Designing a nanobody against riboflavin synthase

The target is bacterial riboflavin synthase, with this sequence: MFTGIIEKVGKINSIEANRFVISHDFEESFELGESIALNGMCATVVEFSSNDISVDIIQESRKLTTFGTAQPRDLVNLERAAKIGHRNSGHNVTGHIDEVGEIIKLEWIEDFWLVRVKINPLHRAWLVHKGSVALEGISLTVSGVSDLKANDAWFEVSIIPHTWEHTTLKTRAVGDKVNVEFDILGKYALNQV

The starting nanobody, numbered sequentially rather than by an antibody scheme, is: QVQLVESGGGLVQAGGSLRLSCAASGYNLSDHPTGWYRQAPGKERELVAGIRRTGGMIYYADSVKGRFTISRDNAKNTVYLQMNSLKPEDTAVYYCAAPDEDNPYGLYWGQGTQVTVSS

The predicted pose of the binder on its target:
Amino acid sequence: MFTGIIEKVGKINSIEANRFVISHDFEESFELGESIALNGMCATVVEFSSNDISVDIIQESRKLTTFGTAQPRDLVNLERAAKIGHRNSGHNVTGHIDEVGEIIKLEWIEDFWLVRVKINPLHRAWLVHKGSVALEGISLTVSGVSDLKANDAWFEVSIIPHTWEHTTLKTRAVGDKVNVEFDILGKYALNQV
Amino acid sequence: QVQLVESGGGLVQAGGSLRLSCAASGYNLSDHPTGWYRQAPGKERELVAGIRRTGGMIYYADSVKGRFTISRDNAKNTVYLQMNSLKPEDTAVYYCAAPDEDNPYGLYWGQGTQVTVSS
């Protein structure tokens, strides 16, 4: 289980078949079989050093996430699996990506970045204004949503400078693909329309 | 070729029940969300029920909550809509929909099945 609070930003050093080698600068050592979220996708550590980790991302996962088009040197949001007793300042994030969205608007507005993400219309039904969503593994509050009946489905998030600067979001532009996980825990269920 | 084929529609008296089925071929329903839409004469098509890929989160429109139940049978690659306590207002063509794998912000659609509820 993850929180959607990004701990580090790593870099893809190499991709060989299904094996991705990703840099990190975590001080605490990894364990074999440890779960880590990579841009919000849950993966299992199969090798590690003080400077990198290796994960296997099978073709099905590459097809369903941005890892299908990932390249060496791409930056990656990293979050290690939550420990019992840690604060959860985000929301419950499973690490199972629902779809790859597309950034269609990105603007600086006074004190925050506004990002609009295009999604499949079927997933719009599970978004609630002021609910939570994970974007590239980042727990964010939904600040806007398209009309439920519209064919052009989207949501917006407002991103404070701290989150922008400490994640991969600062490297993004309109047209970029992003991993999206919709919140499965029940706050919006009482308001489901 | 991807095909979504609805069945189970028909004429039913108010208060009755119908069960719609959507069988998929060339497309694995367990990998995607699926929804049931309906379109009444002269009205816009609306989403009435949806089920996520993982099955844990289900959407119902307010007009059908408590009366309709969506479910999925992965072994049969089929999604169902159980419709109970039917009202004349439920009269519509019902469509099964799922994300288009080649245009992921669009939908594949079935041909539709007519549901007619008489008073």

Every structure here, and every gain, loss or tie, is computed rather than measured.

Trial 1 makes the change P99->N in the binder's CDR3, and the variant ranks worse than the starting design. The proline packs against the target's N120 and L122. Asparagine hydrogen bonds to N120 but gives up the packing, and the binder's R53 loses its hydrogen bond to the backbone of target I97. Perhaps the rigid proline helps hold the binder in position. The starting design remains the current lead.

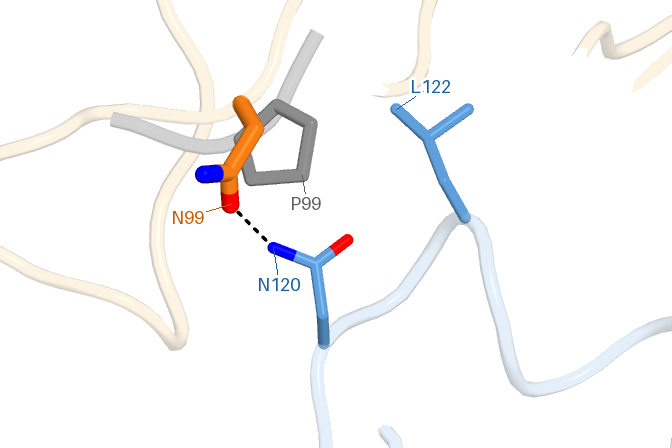
P99->N beside target N120 and L122, with the old side chain in gray, the new one in orange and the target's residues in blue. Here and below, any dashes link polar atoms that lie close in one sampled model; only those that persist from model to model count as bonds in the text.

Trial 2 tries Y105->S, also in CDR3, and is predicted to bind far worse. The tyrosine lies against the target's G101, E102, K118 and I119 and hydrogen bonds to the backbone of V100 and E102. Serine keeps a hydroxyl but has neither the ring nor the reach, which probably explains why no reliable binding pose emerges.

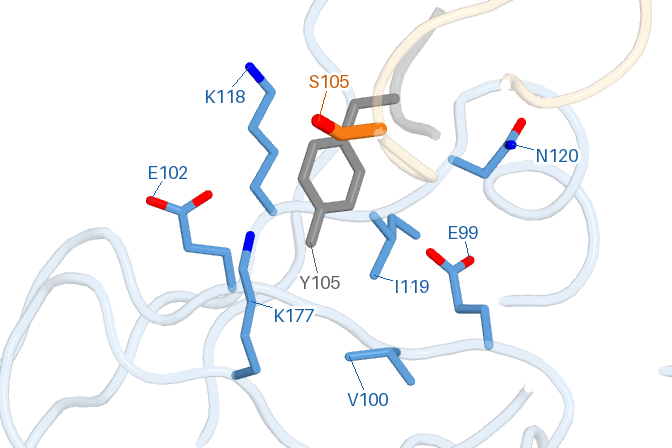
Y105->S with target V100, E102, K118 and I119 among the residues drawn.

In trial 3, the CDR3 change L107->I underperforms badly in silico. Leucine rests on the target's P121 and L122, while the isoleucine variant cannot be placed with confidence. The side chains are equally large and similarly greasy, but isoleucine branches next to the backbone, so shape seems to matter here.

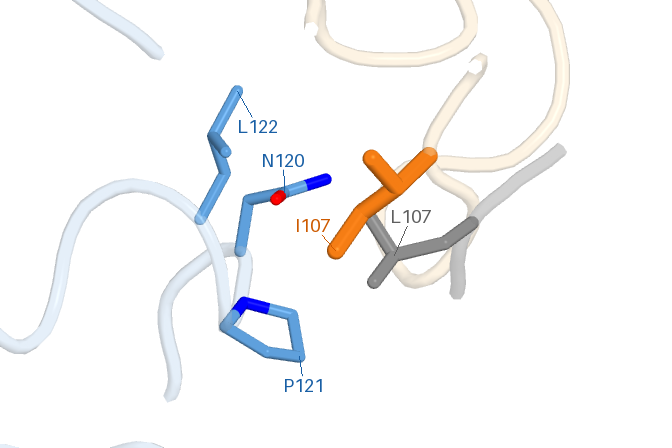
L107->I next to target N120, P121 and L122.

Trial 4 combines P33->V in CDR1 with A98->G in CDR3, and the pair is predicted to boost binding. Valine covers the same target residues as proline, L122, H123 and W126, and position 98 only grazes L122 either way. The differences appear elsewhere. The binder's E44 gains a salt bridge to target K149, its L47 meets L122, and its R53 meets L64. Meanwhile its M57 leaves W126 and its P99 leaves L122. This suggests that the binder settles slightly differently, though we cannot say which change is responsible. Both carry forward into the current lead.

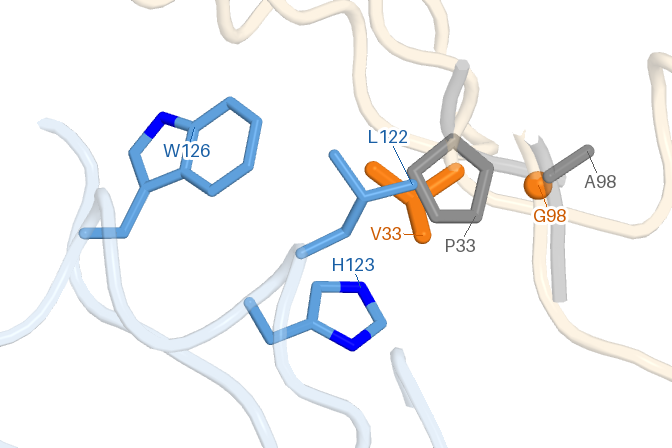
P33->V and A98->G with target L122, H123 and W126.

Trial 5 puts Y59->P into CDR2, and the result ranks far worse. Tyrosine packs on the target's A125 and W126, and with proline there is no dependable pose. Proline removes a broad aromatic surface and constrains the backbone, and either effect could be costly.

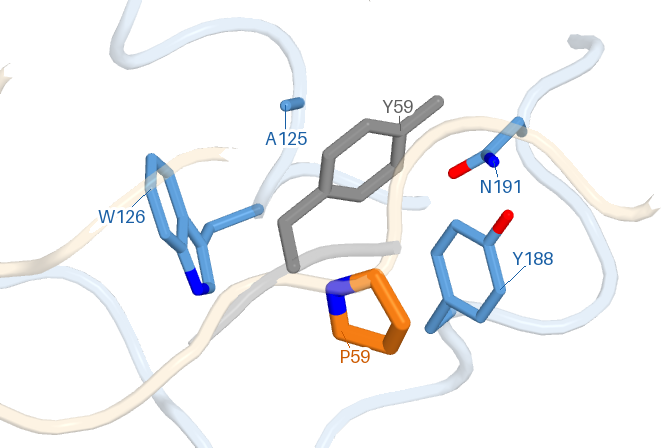
Y59->P laid onto the earlier design's pose, near target A125, W126, Y188 and N191.

With V33->K and L107->Y, trial 6 is expected to be a much weaker binder. The original side chains flank the target's L122, valine also touching H123 and W126, and leucine touching P121. The variant brings a charge and a bulky ring to this largely nonpolar patch, and its placement becomes uncertain. Either could be the problem.

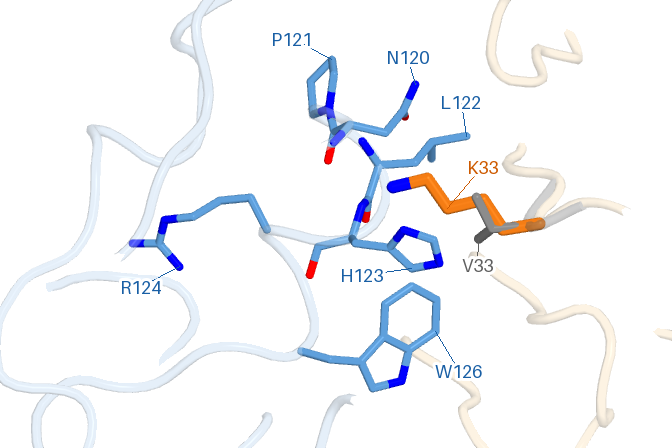
V33->K laid onto the earlier design's pose, with target L122, H123 and W126 among its neighbors.

Trial 7 makes R52->G and R53->G in CDR2, which together are predicted to diminish binding sharply. R52 forms a salt bridge with the target's D98, packs on W126 and F182, and hydrogen bonds to the F182 backbone. R53 touches target L64 and hydrogen bonds to the backbone of I97. Glycines remove both side chains and probably loosen the loop, and no convincing complex remains. The two losses cannot be weighed separately.

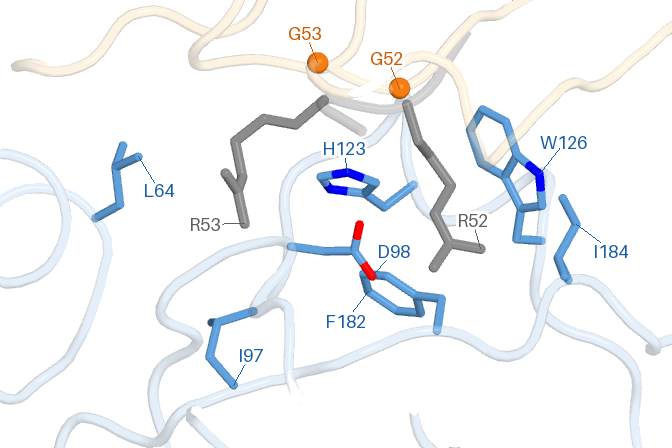
R52->G and R53->G laid onto the earlier design's pose, with target L64, I97, D98, W126 and F182.

Next, trial 8 tests M57->A in CDR2, and it ranks far below the current lead. Methionine reaches the target's I184, whereas the alanine variant has no trustworthy pose. A methyl group is probably too short to maintain that hydrophobic contact.

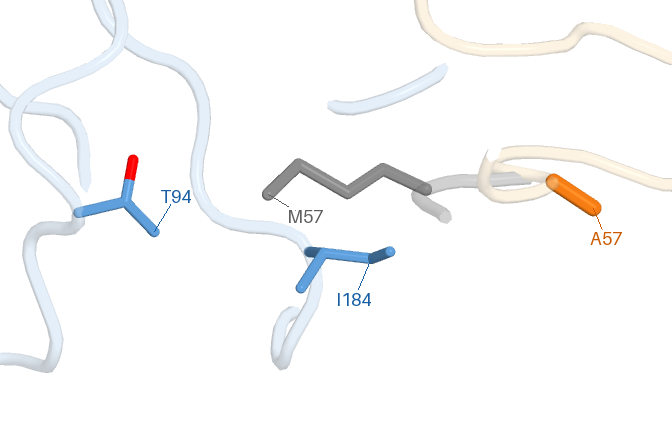
M57->A laid onto the earlier design's pose, near target T94 and I184.

Trial 9 pairs Y59->R with G98->L and is predicted to bind much worse. Arginine replaces the ring on the target's A125 and W126 with a flexible, charged chain. Leucine adds bulk where the binder's glycine only skims target L122. Lost packing and crowding are both plausible, but without a reliable pose we cannot choose between them.

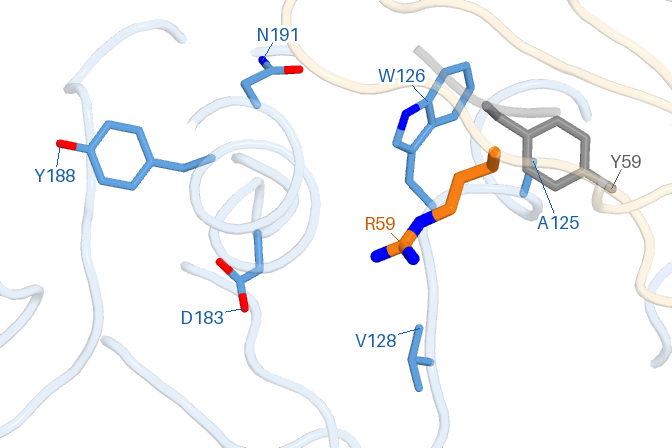
Y59->R with target A125, W126, D183 and Y188 among the residues drawn.

Trial 10 brings T54->V and M57->I to CDR2, and this variant outperforms the current lead in silico. Valine packs on the target's H96 as threonine does, with a methyl in place of the hydroxyl. Isoleucine keeps the contact with target I184 and also reaches W126. The gain may come from better nonpolar packing, although neither change is tested alone. It comes despite the loss of the salt bridge from binder E44 to target K149, so that bridge looks dispensable. We keep both changes.

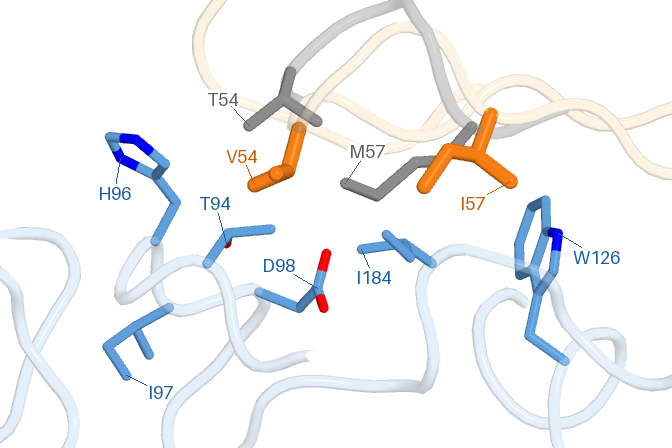
T54->V and M57->I with target H96, W126 and I184 among their neighbors.

In trial 11, D31->E in CDR1 and Y59->W in CDR2 are predicted to diminish binding greatly. The aspartate sits near the target's E60, a like charge, and glutamate does nothing to remove that mismatch. Tryptophan is aromatic but may be too large for the tyrosine's place on target A125 and W126. The variant has no clear pose, and the blame could lie with either change.

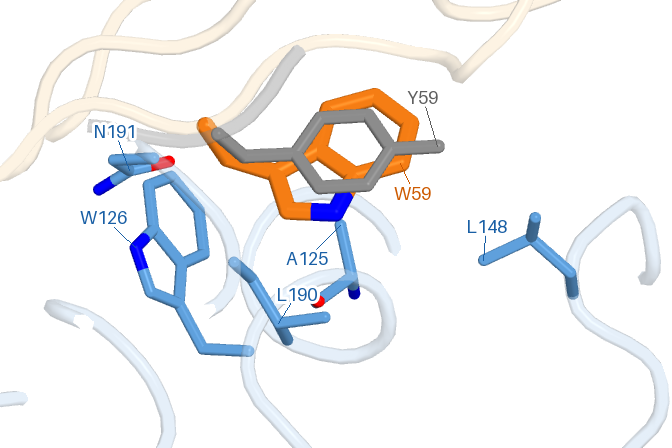
Y59->W near target A125, W126, L148 and N191.

Trial 12 changes I58->K in CDR2, and the design is expected to be a stronger binder. Both side chains only brush the target's W126, and no contact is seen to change, so the contacts do not explain the gain. The lysine joins the current lead.

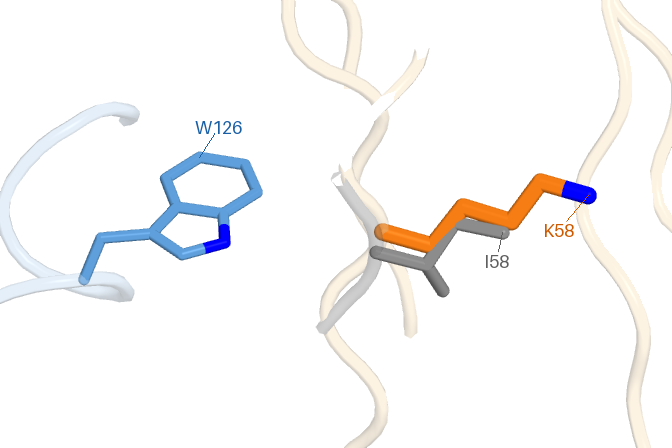
I58->K beside target W126.

Trial 13 introduces G35->H in CDR1 and R52->K in CDR2, and ranks far worse, with no well-defined complex. Histidine adds a ring where glycine lies at the edge of the target's L122. Lysine keeps the positive charge but lacks arginine's flat, branched tip. In the current lead, that arginine pairs with target D98, packs on W126 and F182, and hydrogen bonds to the backbone of F182 and D183. Charge alone may not be enough, though crowding at position 35 could also account for the result.

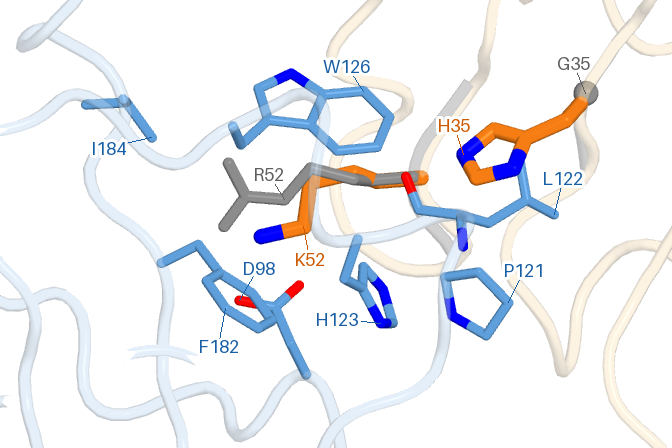
R52->K and G35->H laid onto the earlier design's pose, with target D98, L122, W126 and F182.

For trial 14, the changes are V33->P and G106->Y, and predicted binding is about the same. Proline keeps the target's L122 and H123 but misses W126, and the binder's L107 slips off L122. In CDR3, tyrosine preserves the glycine's hydrogen bond to target N120, as it can because that bond uses the binder's backbone. The changes may each be mild or may offset one another. Neither is kept.

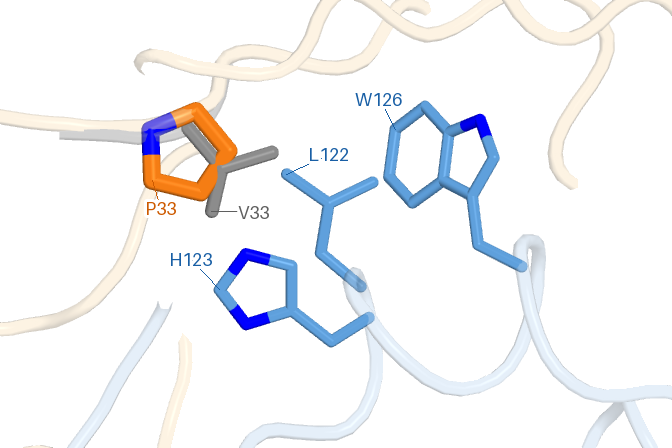
V33->P against target L122, H123 and W126.

Trial 15 tries V33->Y with K58->F, and the variant underperforms by a wide margin in silico. Valine fits against the target's L122, H123 and W126, where tyrosine may be too bulky. Phenylalanine replaces a lysine that hardly meets W126. No secure pose is found, so crowding at position 33 is only a guess.

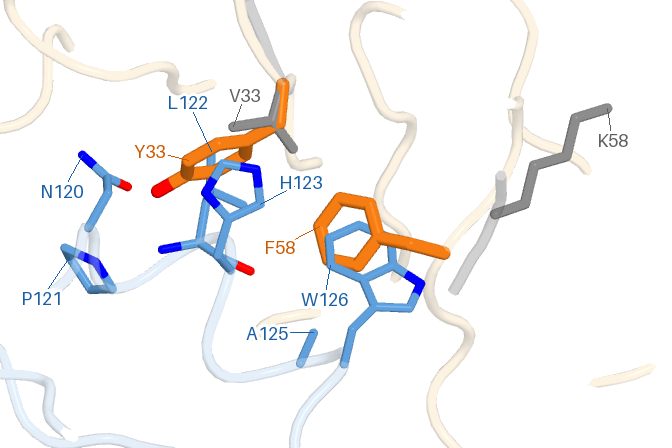
V33->Y and K58->F laid onto the earlier design's pose, near target L122, H123, A125 and W126.

The best design overall is the one from trial 12, carrying P33->V, T54->V, M57->I, I58->K and A98->G. It ranks far better than the start, and its interface is predicted with confidence. Its sequence is: QVQLVESGGGLVQAGGSLRLSCAASGYNLSDHVTGWYRQAPGKERELVAGIRRVGGIKYYADSVKGRFTISRDNAKNTVYLQMNSLKPEDTAVYYCAGPDEDNPYGLYWGQGTQVTVSS

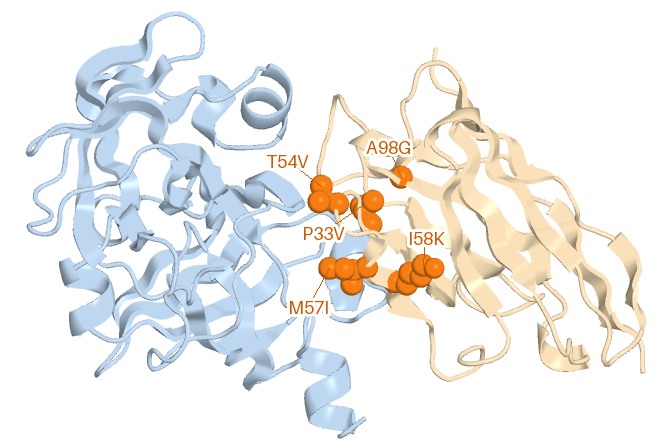
The whole final complex, with the target in pale blue, the binder in pale orange and the side chains that differ from the start as orange spheres.

So what does this target want? Around its P121, L122, H123 and W126, the predictions favor well-fitted nonpolar side chains: a compact valine or proline at binder position 33 and leucine at 107, supported by framework Y37 and L47. In CDR3, they favor P99 against the target's N120, backbone hydrogen bonds to that residue from positions 104 and 106, and a tyrosine at 105 that reaches the backbone of target V100 and E102.

In CDR2, the predictions favor arginines at 52 and 53, facing the target's D98, F182 and I97, and tyrosine at 59, on A125 and W126. They also favor valine at 54 on target H96 together with isoleucine at 57 on I184, and, for unclear reasons, lysine at 58.

The clearest things to avoid, each tested alone, are serine at 105, alanine at 57, proline at 59, isoleucine at 107 and, less severely, asparagine at 99. Large or charged residues at 33, added bulk at 35 or 98, and replacements for the arginines appear only in paired changes that rank far worse, so those cautions are less certain. Across this surface, the predictions favor a close match in shape, and similar chemistry does not guarantee one.